Design review of an antibody Fv against cytochrome c from Bacteroidota

The target is cytochrome c from Bacteroidota, or possibly one domain of it: MISACQKNESTTKTPFTNAAVKSIFDSKCASCHAASGSSSGEWFYDPTDYNTSIKNSIHDIYETVYVKKSMPQGTSLSASDLQAFKSWYDAGYPSN

The starting Fv, numbered sequentially along each chain: VH: QVQLVQSGAEVKKPGASVKVSCKASGYGVAYLNTHWVRQAPGQGLEWIGKINPFSGSTHFNQKFEDRATLTVDRSTSTVYMELSSLRSEDTAVYYCAKSKFGKLRYWGQGTTVTVSS VL: DIQMTQSPSSLSASVGDRVTITCRTSGNVDDRLAWYQQKPGKAPKLLIYNAKYLVDAVPSRFSGSGSGTDYTLTISSLQPEDFATYYCQHYINLPFTFGGGTKVEIK

This is the structural model for those sequences.
């Protein structure tokens, strides 16, 4: 191991690929929260870096999407999408 | 790793202006809204305003709206706060901070601005 | 503007004591409330967000509770390193405002 080291963990991005919810994020979040989006300043969606983008903000995402239902603005998630999102969150919000 | 590095301390006379810089490093952080908060000696925290670093859109606490200007240099990931018509009560430590969902997650080290005759 | 009334303004307590700090808001902030710790000469540090979630690496002796207009920060067993000033902040709308602060002194 290279304890000097820890370099492998700190330099490797984990992509966000979870089959149950990735399409929800892409269809409902990305237009406003990706690099060119008008709301990227509130939260920046980057599915190439799960830890920084999703995991670091997961409780805020959950609160706005499921609990308060204040996001996404101007539209709503279907009952089945909300259930998929909730189930994914409760399972520990895995990246894949 | 996220870092916000602010410009150094300033000493100004009443009536002058001060411009404080806040440079962000760390991918993704440059996109986040930048806020400015000040703290007078022995006092609490006071929110000045914010800027969206992509659109340049700003919002200010109404107390500062006529004297504060926020700008961004996107090529250097640097936000600037300018406060004009300085008075002695503007003596404070000025912080920049990056927010996520409104709460101020990442803070600069602070810039002391002293306004005295 | 939403006004934040924080109490007490200062307190002294012994190591091991349970400490509570309250934040009352002039309008409903709907759990969009953060708590910060500030040590002398340092920038504030976010401890708790959305009223109840601890930031990673914040000791579990810190907790947040409340709803609507009444919020509480609790330190379950005060430690010497908890000497600091604590601020609440709402972020439901602009302008953001902070409570006046609570200075915690260790006896």
């Amino acid at each position: 191991m290279i304890s000097a080291c820890q370099k492998n963990e700190s330099t490797t991005k984990t992509p966000f690929t979870n089959a149950a919810v990735k399409s929800i994020f892409d269809s409902k979040c990305a237009s406003c929260h990706a690099a060119s989006g008008s709301s990227s300043g509130e939260w920046f969606y980057d599915p190439t870096d799960y830890n920084t983008s999703i995991k670091n903000s997961i409780h805020d995402i959950y609160e706005t999407v499921y609990v308060k239902k204040s996001m996404p603005q101007g539209t709503s998630l279907s009952a089945s999408d909300l259930q998929a999102f909730k189930s994914w969150y409760d399972a520990g919000y895995p990246s894949n | 790793q996220v870092q916000l590095v602010q410009s150094g301390a300033e000493v100004k006379k009443p009536g002058a202006s001060v411009k404080v810089s806040c440079k962000a490093s760390g991918y993704g952080v440059a996109y986040l809204n930048t806020h400015w908060v000040r703290q007078a000696p022995g006092q609490g925290l006071e929110w000045i305003g914010k800027i969206n670093p992509f659109s340049g859109s700003t919002h200010f606490n109404q107390k500062f709206e006529d004297r504060a200007t926020l700008t961004v240099d996107r090529s250097t990931s640097t936000v600037y706060m300018e406060l004009s018509s300085l008075r002695s009560e503007d003596t404070a430590v000025y912080y920049c901070a990056k927010s996520k969902f409104g709460k101020l997650r990442y803070w600069g080290q602070g810039t002391t601005v002293t306004v005295s005759s | 503007d939403i006004q934040m009334t924080q109490s007490p303004s200062s307190l002294s307590a012994s190591v091991g004591d349970r400490v509570t700090i309250t934040c009352r808001t002039s309008g409903n902030v709907d759990d969009r409330l953060a708590w910060y710790q500030q040590k002398p000469g340092k920038a504030p540090k976010l401890l708790i967000y959305n009223a109840k979630y601890l930031v990673d690496a914040v000791p579990s002796r810190f907790s947040g509770s409340g709803s609507g207009t009444d919020y509480t920060l609790t330190i379950s067993s005060l430690q010497p390193e908890d000497f600091a000033t604590y601020y609440c902040q709402h972020y439901i709308n602009l302008p953001f405002t902070f409570g006046g602060g609570t200075k915690v002194e260790i006896k």

All structures and effects described here were computed, and none was measured by experiment.

The first mutant, VH Arg105→Tyr, ranked about level with the parent sequence. The CDR-H3 arginine had only grazed target Asn56, and the tyrosine did the same, while VH Lys100 lost its hydrogen bond to that asparagine. The edit was not kept.

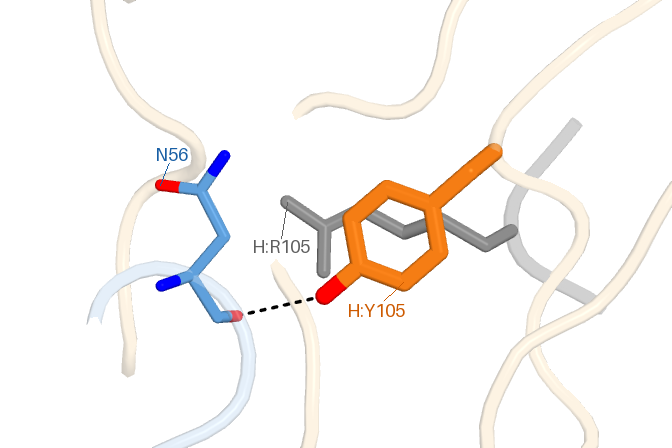
VH Arg105→Tyr beside target Asn56, with the old side chain in gray, the new one in orange and the target in blue. In every panel, a dashed line is a polar contact in that particular model; only those that persist from model to model count as bonds in the text.

VH Tyr27→His left the modelled interface about as good as before. In CDR-H1, the tyrosine had rested against target Phe44 and Asp46, whereas the smaller histidine only skimmed them and Lys13. Looser contact here carried no clear cost, and Tyr27 stayed.

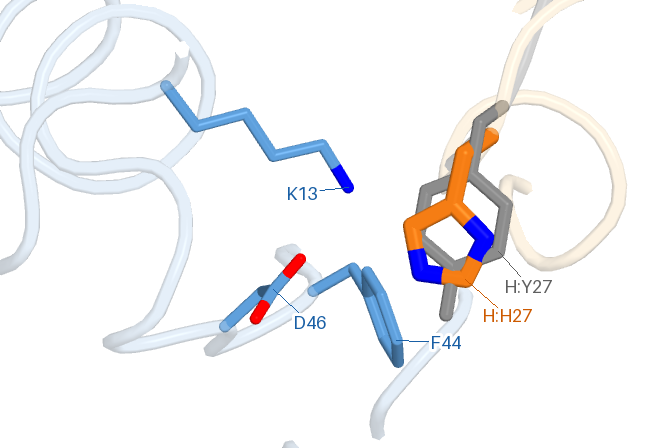
VH Tyr27→His with target Lys13, Phe44 and Asp46.

With VL Asp31→Asn, the ranking hardly moved. Removing this CDR-L1 charge ended a salt bridge to target Lys68 and left the residue without a lasting partner. VL Tyr53 also lost its hydrogen bond to target Glu63. Both interactions appeared dispensable, though the edit brought no gain and was dropped.

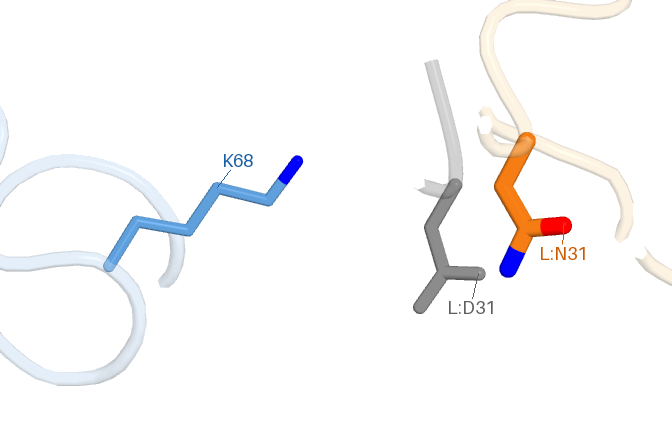
VL Asp31→Asn with target Lys68.

VH Gly28→Leu made no appreciable difference. Glycine had scarcely reached target Phe44, and leucine gave CDR-H1 a hydrophobic side chain that lay against the ring. The contact suited the chemistry but did not lift the ranking, so glycine remained.

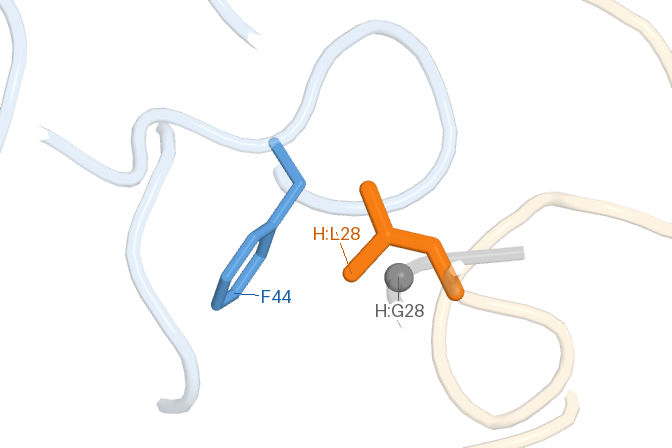
VH Gly28→Leu with target Phe44.

The mutant VH Asn33→Thr ranked alongside the parent sequence and was set aside. Threonine preserved this CDR-H1 residue's backbone hydrogen bond with target Gly41 and added a side-chain bond to the same backbone. Asparagine's hydrogen bond to target Glu42 disappeared, as did the salt bridge from VH Lys50 to that glutamate. The retained backbone pairing may have mattered more than either.

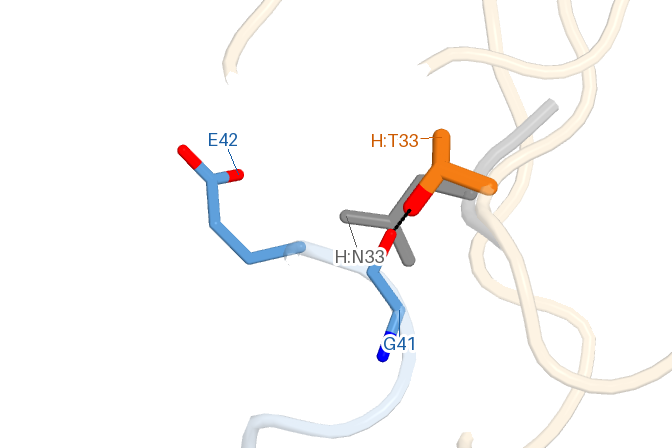
VH Asn33→Thr with target Gly41 and Glu42.

VH Phe101→Arg ranked lower and was rejected. The CDR-H3 phenylalanine had pressed against target Trp43 and Asp60 while its backbone hydrogen-bonded to that of Glu42. With arginine, the complex could not be placed reliably, so the new contacts were unknown. A flexible cation was probably a poor substitute for a ring beside tryptophan, even with acidic residues nearby.

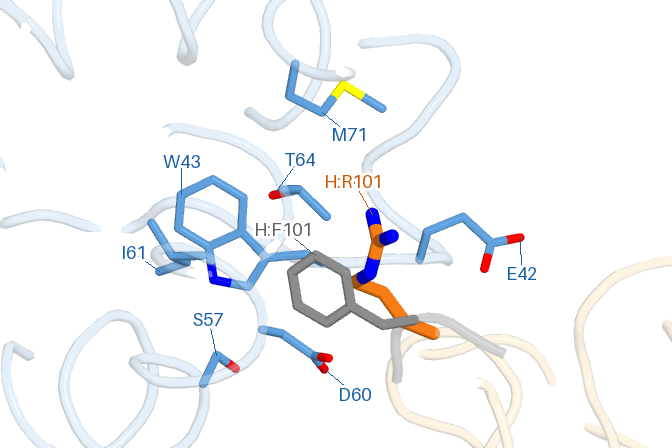
VH Phe101→Arg with target residues including Glu42, Trp43, Asp60 and Ile61.

VL Asp30→Ala left the ranking essentially unchanged. Aspartate had leaned on target Lys68 and formed a salt bridge with it, while alanine held no consistent contact. Also lost were the salt bridge from VH Lys50 to target Glu42 and the hydrogen bonds from VH Lys100 to target Asn56 and VL Tyr53 to target Glu63. The contacts did not explain why this cost so little, and the edit was not adopted.

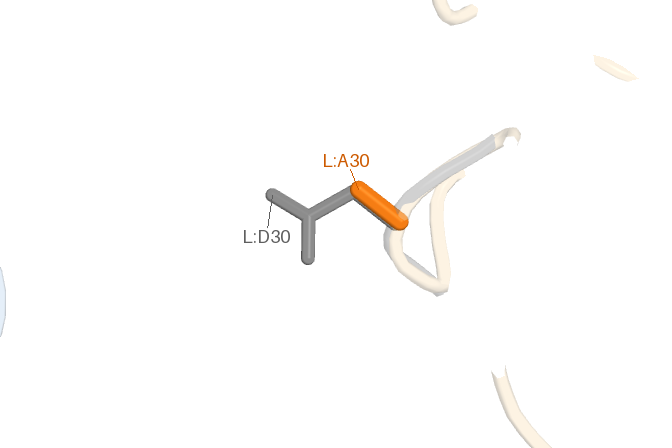
VL Asp30→Ala, with the old binder laid onto the new pose and no target residue close enough to draw.

Under VH Phe101→Val, the modelled interface deteriorated. Again no trustworthy binding geometry emerged to replace the contacts with target Glu42, Trp43 and Asp60. Valine is hydrophobic but short and branched, so together with the arginine result this suggested a need for phenylalanine's size and flat shape. Phe101 was retained.

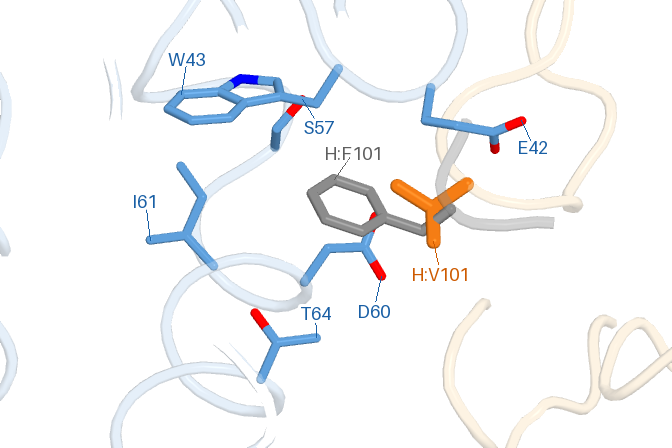
VH Phe101→Val with target residues including Glu42, Trp43, Asp60 and Ile61.

VH Tyr31→Leu neither raised nor lowered the ranking noticeably. The CDR-H1 tyrosine had spanned target Ala35 and Phe44, and leucine kept only the Phe44 contact. An aromatic ring seemed optional here, but the parent sequence stood.

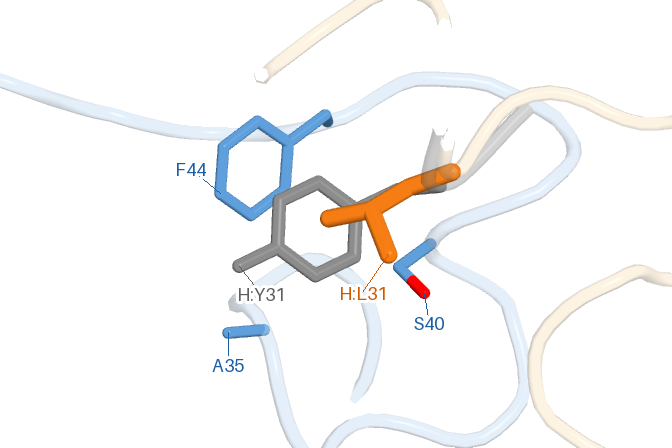
VH Tyr31→Leu with target Ala35, Ser40 and Phe44.

For VH Leu32→Ile, the modelled interface held steady. Leucine had brushed target Ser40, Gly41, Glu42 and Phe44, and its isomer brushed only Ser40 and Gly41. Nearby in CDR-H1, VH Tyr27 gained contact with target Thr52 and hydrogen bonds to Ser53 and the Phe44 backbone. These additions brought no net benefit, and leucine stayed.

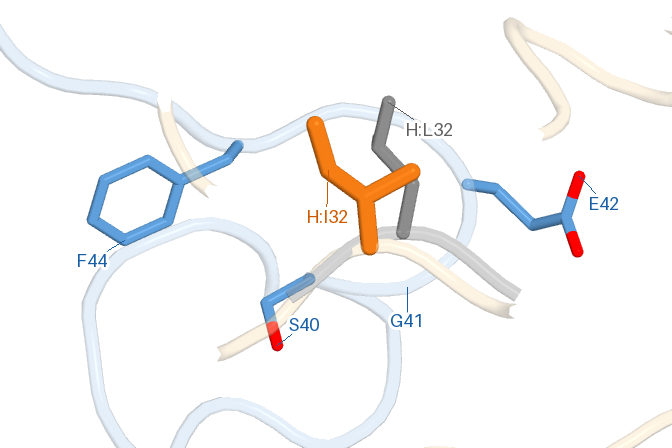
VH Leu32→Ile with target Ser40, Gly41, Glu42 and Phe44.

VL Tyr53→Ile ranked much like the parent sequence and went no further. In CDR-L2, tyrosine had covered His59 and Glu63 on a target helix and hydrogen-bonded to the glutamate. Isoleucine, lacking both reach and a hydroxyl, kept only His59, which framework residue VL Tyr49 no longer contacted. The Glu63 bond again looked expendable.

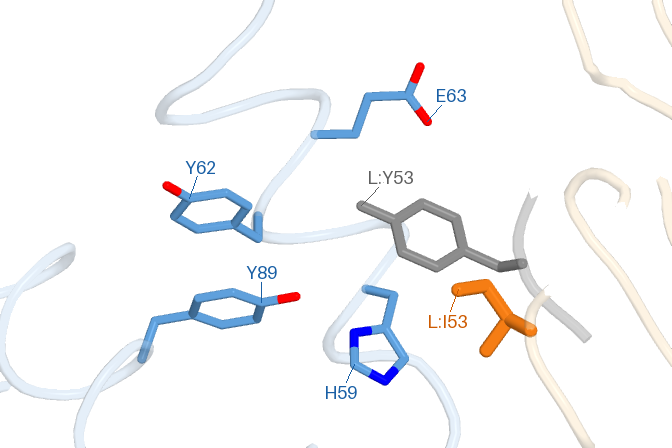
VL Tyr53→Ile with target His59, Tyr62, Glu63 and Tyr89.

VH Tyr31→Gln had no clear effect on the ranking and was not retained. Like leucine, glutamine gave up target Ala35 but still lay against Phe44. The position apparently accepted polar or nonpolar side chains long enough to reach that ring.

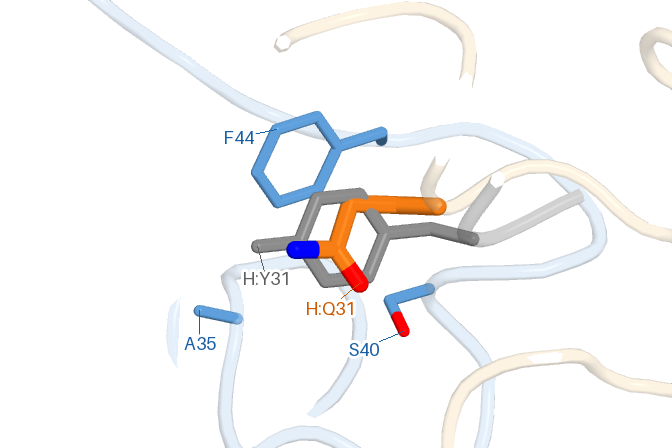
VH Tyr31→Gln with target Ala35, Ser40 and Phe44.

The modelled interface was comparable after VH Phe54→Tyr. This CDR-H2 phenylalanine had made only glancing contact with target Ala35, and tyrosine settled against Ser36 instead. Its hydroxyl found no hydrogen bond in the target loop, and the edit was left out.

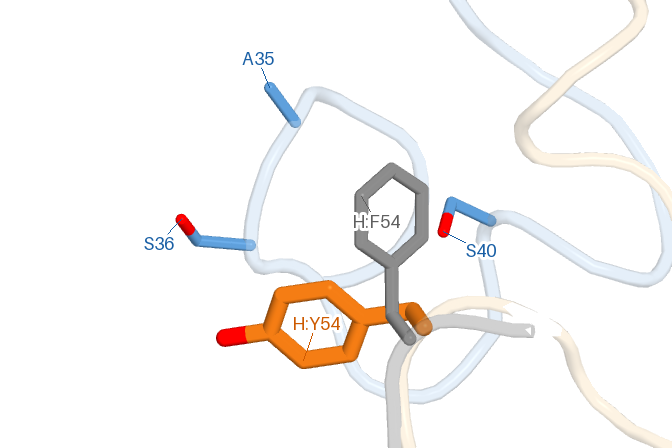
VH Phe54→Tyr with target Ala35, Ser36 and Ser40.

VH Lys100→Pro ranked higher and became the parent sequence. Lysine had hydrogen-bonded to target Asn56 and Ser57, whereas proline only lightly met Glu42, Ser57 and Asp60. The gains lay around it: VH Leu32 reached target Trp43, VH Phe101 reached target Ile61, and VH Tyr106 hydrogen-bonded to target Asn56. Meanwhile VH Asn33 and VH Lys50 lost their polar links to target Glu42. Proline restricts the backbone, and it may have held CDR-H3 in a shape that seated the neighboring phenylalanine better.

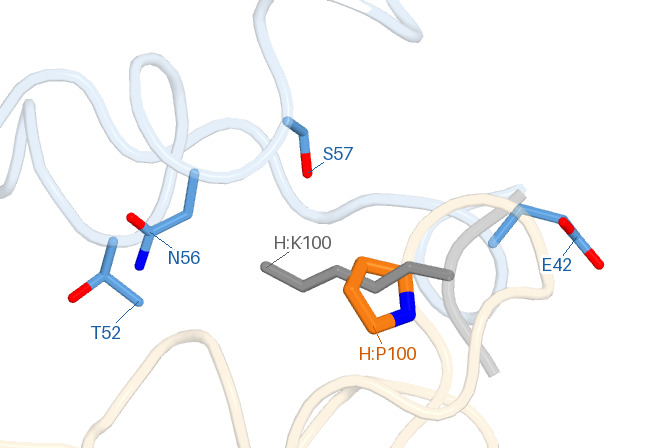
VH Lys100→Pro with target Glu42, Thr52, Asn56 and Ser57.

Adding VH Phe54→Asn improved the modelled interface, and the edit was carried forward with Pro100. Phenylalanine had been in marginal contact with target Ala35 and Ser40. Asparagine hydrogen-bonded to Ser40, and VH Tyr27 regained contact with target Asp46. A compact amide plausibly suited this serine-rich stretch better than a bulky ring, although tyrosine had been tested only before Pro100 was present.

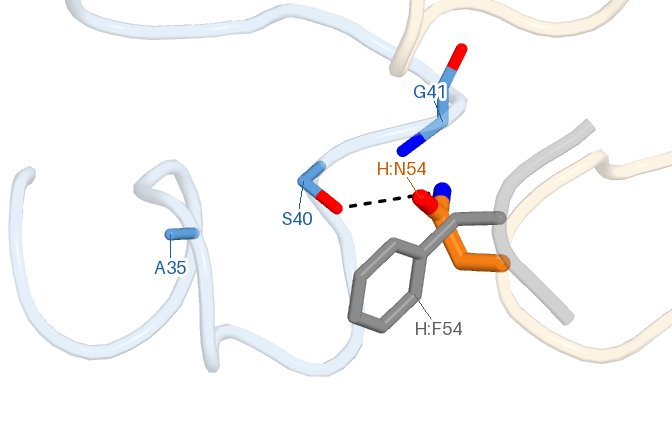
VH Phe54→Asn with target Ala35, Ser40 and Gly41.

VL Tyr53→Val ranked on a par with the updated parent sequence. Valine, like isoleucine, stayed against target His59 and let go of Glu63. VL Tyr49 lost contact with target Asp60, while VH Arg105 came to rest against target Asn56. Smaller hydrophobic residues were evidently tolerated here without advantage, so Tyr53 remained.

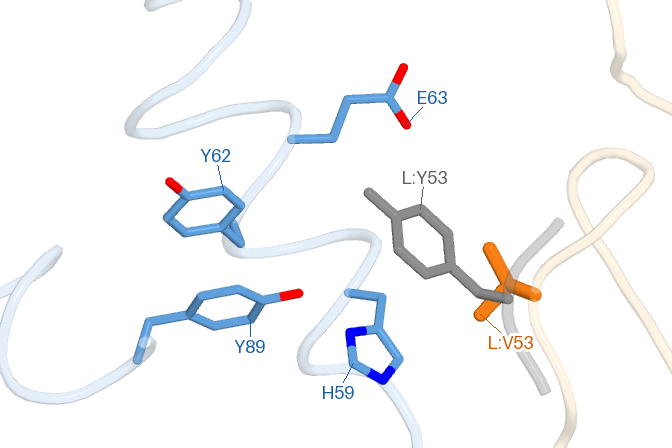
VL Tyr53→Val with target His59, Tyr62, Glu63 and Tyr89.

VH Arg105→Tyr, now made alongside Pro100 and Asn54, ranked higher and was kept. Arginine again only grazed target Asn56, but this time tyrosine both lay against it and hydrogen-bonded to it. Since the same edit had been neutral earlier, its value appeared to depend on the intervening edits. Replacing VH Lys100, which had itself bonded to Asn56, may have opened that site, though no mutant separated the influence of Pro100 from that of Asn54.

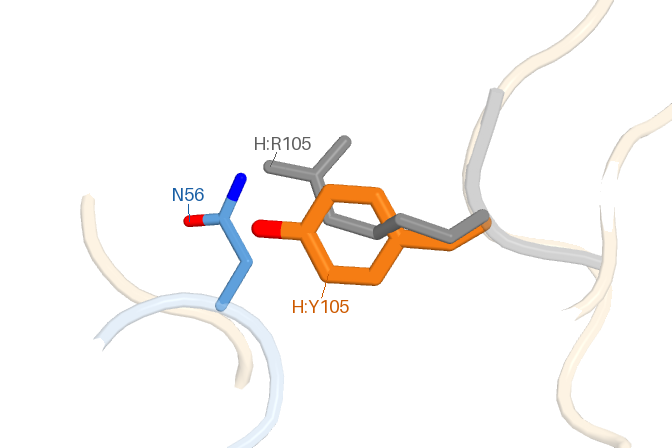
VH Arg105→Tyr with target Asn56.

The best design overall carried VH Phe54→Asn + VH Lys100→Pro + VH Arg105→Tyr. It ranked far higher than the start, and its interface was predicted with confidence.

Its sequence was: VH: QVQLVQSGAEVKKPGASVKVSCKASGYGVAYLNTHWVRQAPGQGLEWIGKINPNSGSTHFNQKFEDRATLTVDRSTSTVYMELSSLRSEDTAVYYCAKSPFGKLYYWGQGTTVTVSS VL: DIQMTQSPSSLSASVGDRVTITCRTSGNVDDRLAWYQQKPGKAPKLLIYNAKYLVDAVPSRFSGSGSGTDYTLTISSLQPEDFATYYCQHYINLPFTFGGGTKVEIK

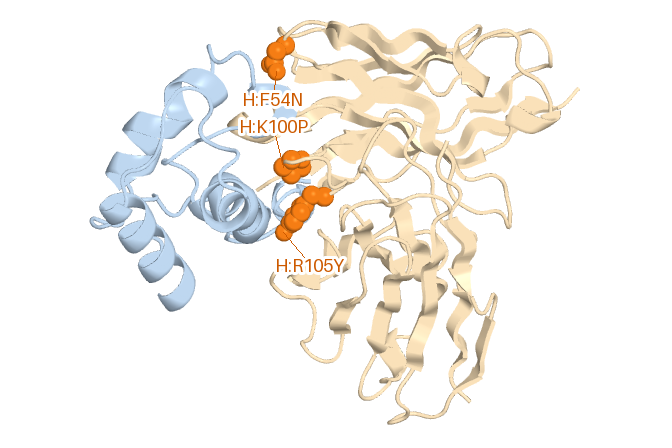
The whole final complex, with the target in pale blue, the binder in pale orange and the side chains that differ from the start as orange spheres.

The predictions favored an interface centered on target Gly41 to Phe44 and the helix face from Asn56 to Ile61. The clearest requirement was the ring of VH Phe101, which ended up against target Trp43, Ser57, Asp60 and Ile61, with VH Leu32 also meeting Trp43. Backbone hydrogen bonds joined VH Phe101 to target Glu42 and VH Asn33 to target Gly41. Rigid proline was preferred at VH 100 and, in the edited background, tyrosine at VH 105, which joined VH Tyr106 in bonding to target Asn56. Small, polar asparagine was favored at VH 54, although its Ser40 bond was not seen in the final model.

Around this core, VH Lys103 paired with target Asp60, VL Asp56 paired with target Lys55, and VL Tyr49 covered target His59 and Asp60, but none of these positions was varied. VH 27 and VH 31 beside target Phe44, and VL 53 beside His59, tolerated smaller side chains. The predictions argued against a charged or small residue such as arginine or valine at VH 101. They offered little reward for extra bulk near Phe44, and little reason to protect individual polar links to target Lys68 or Glu63.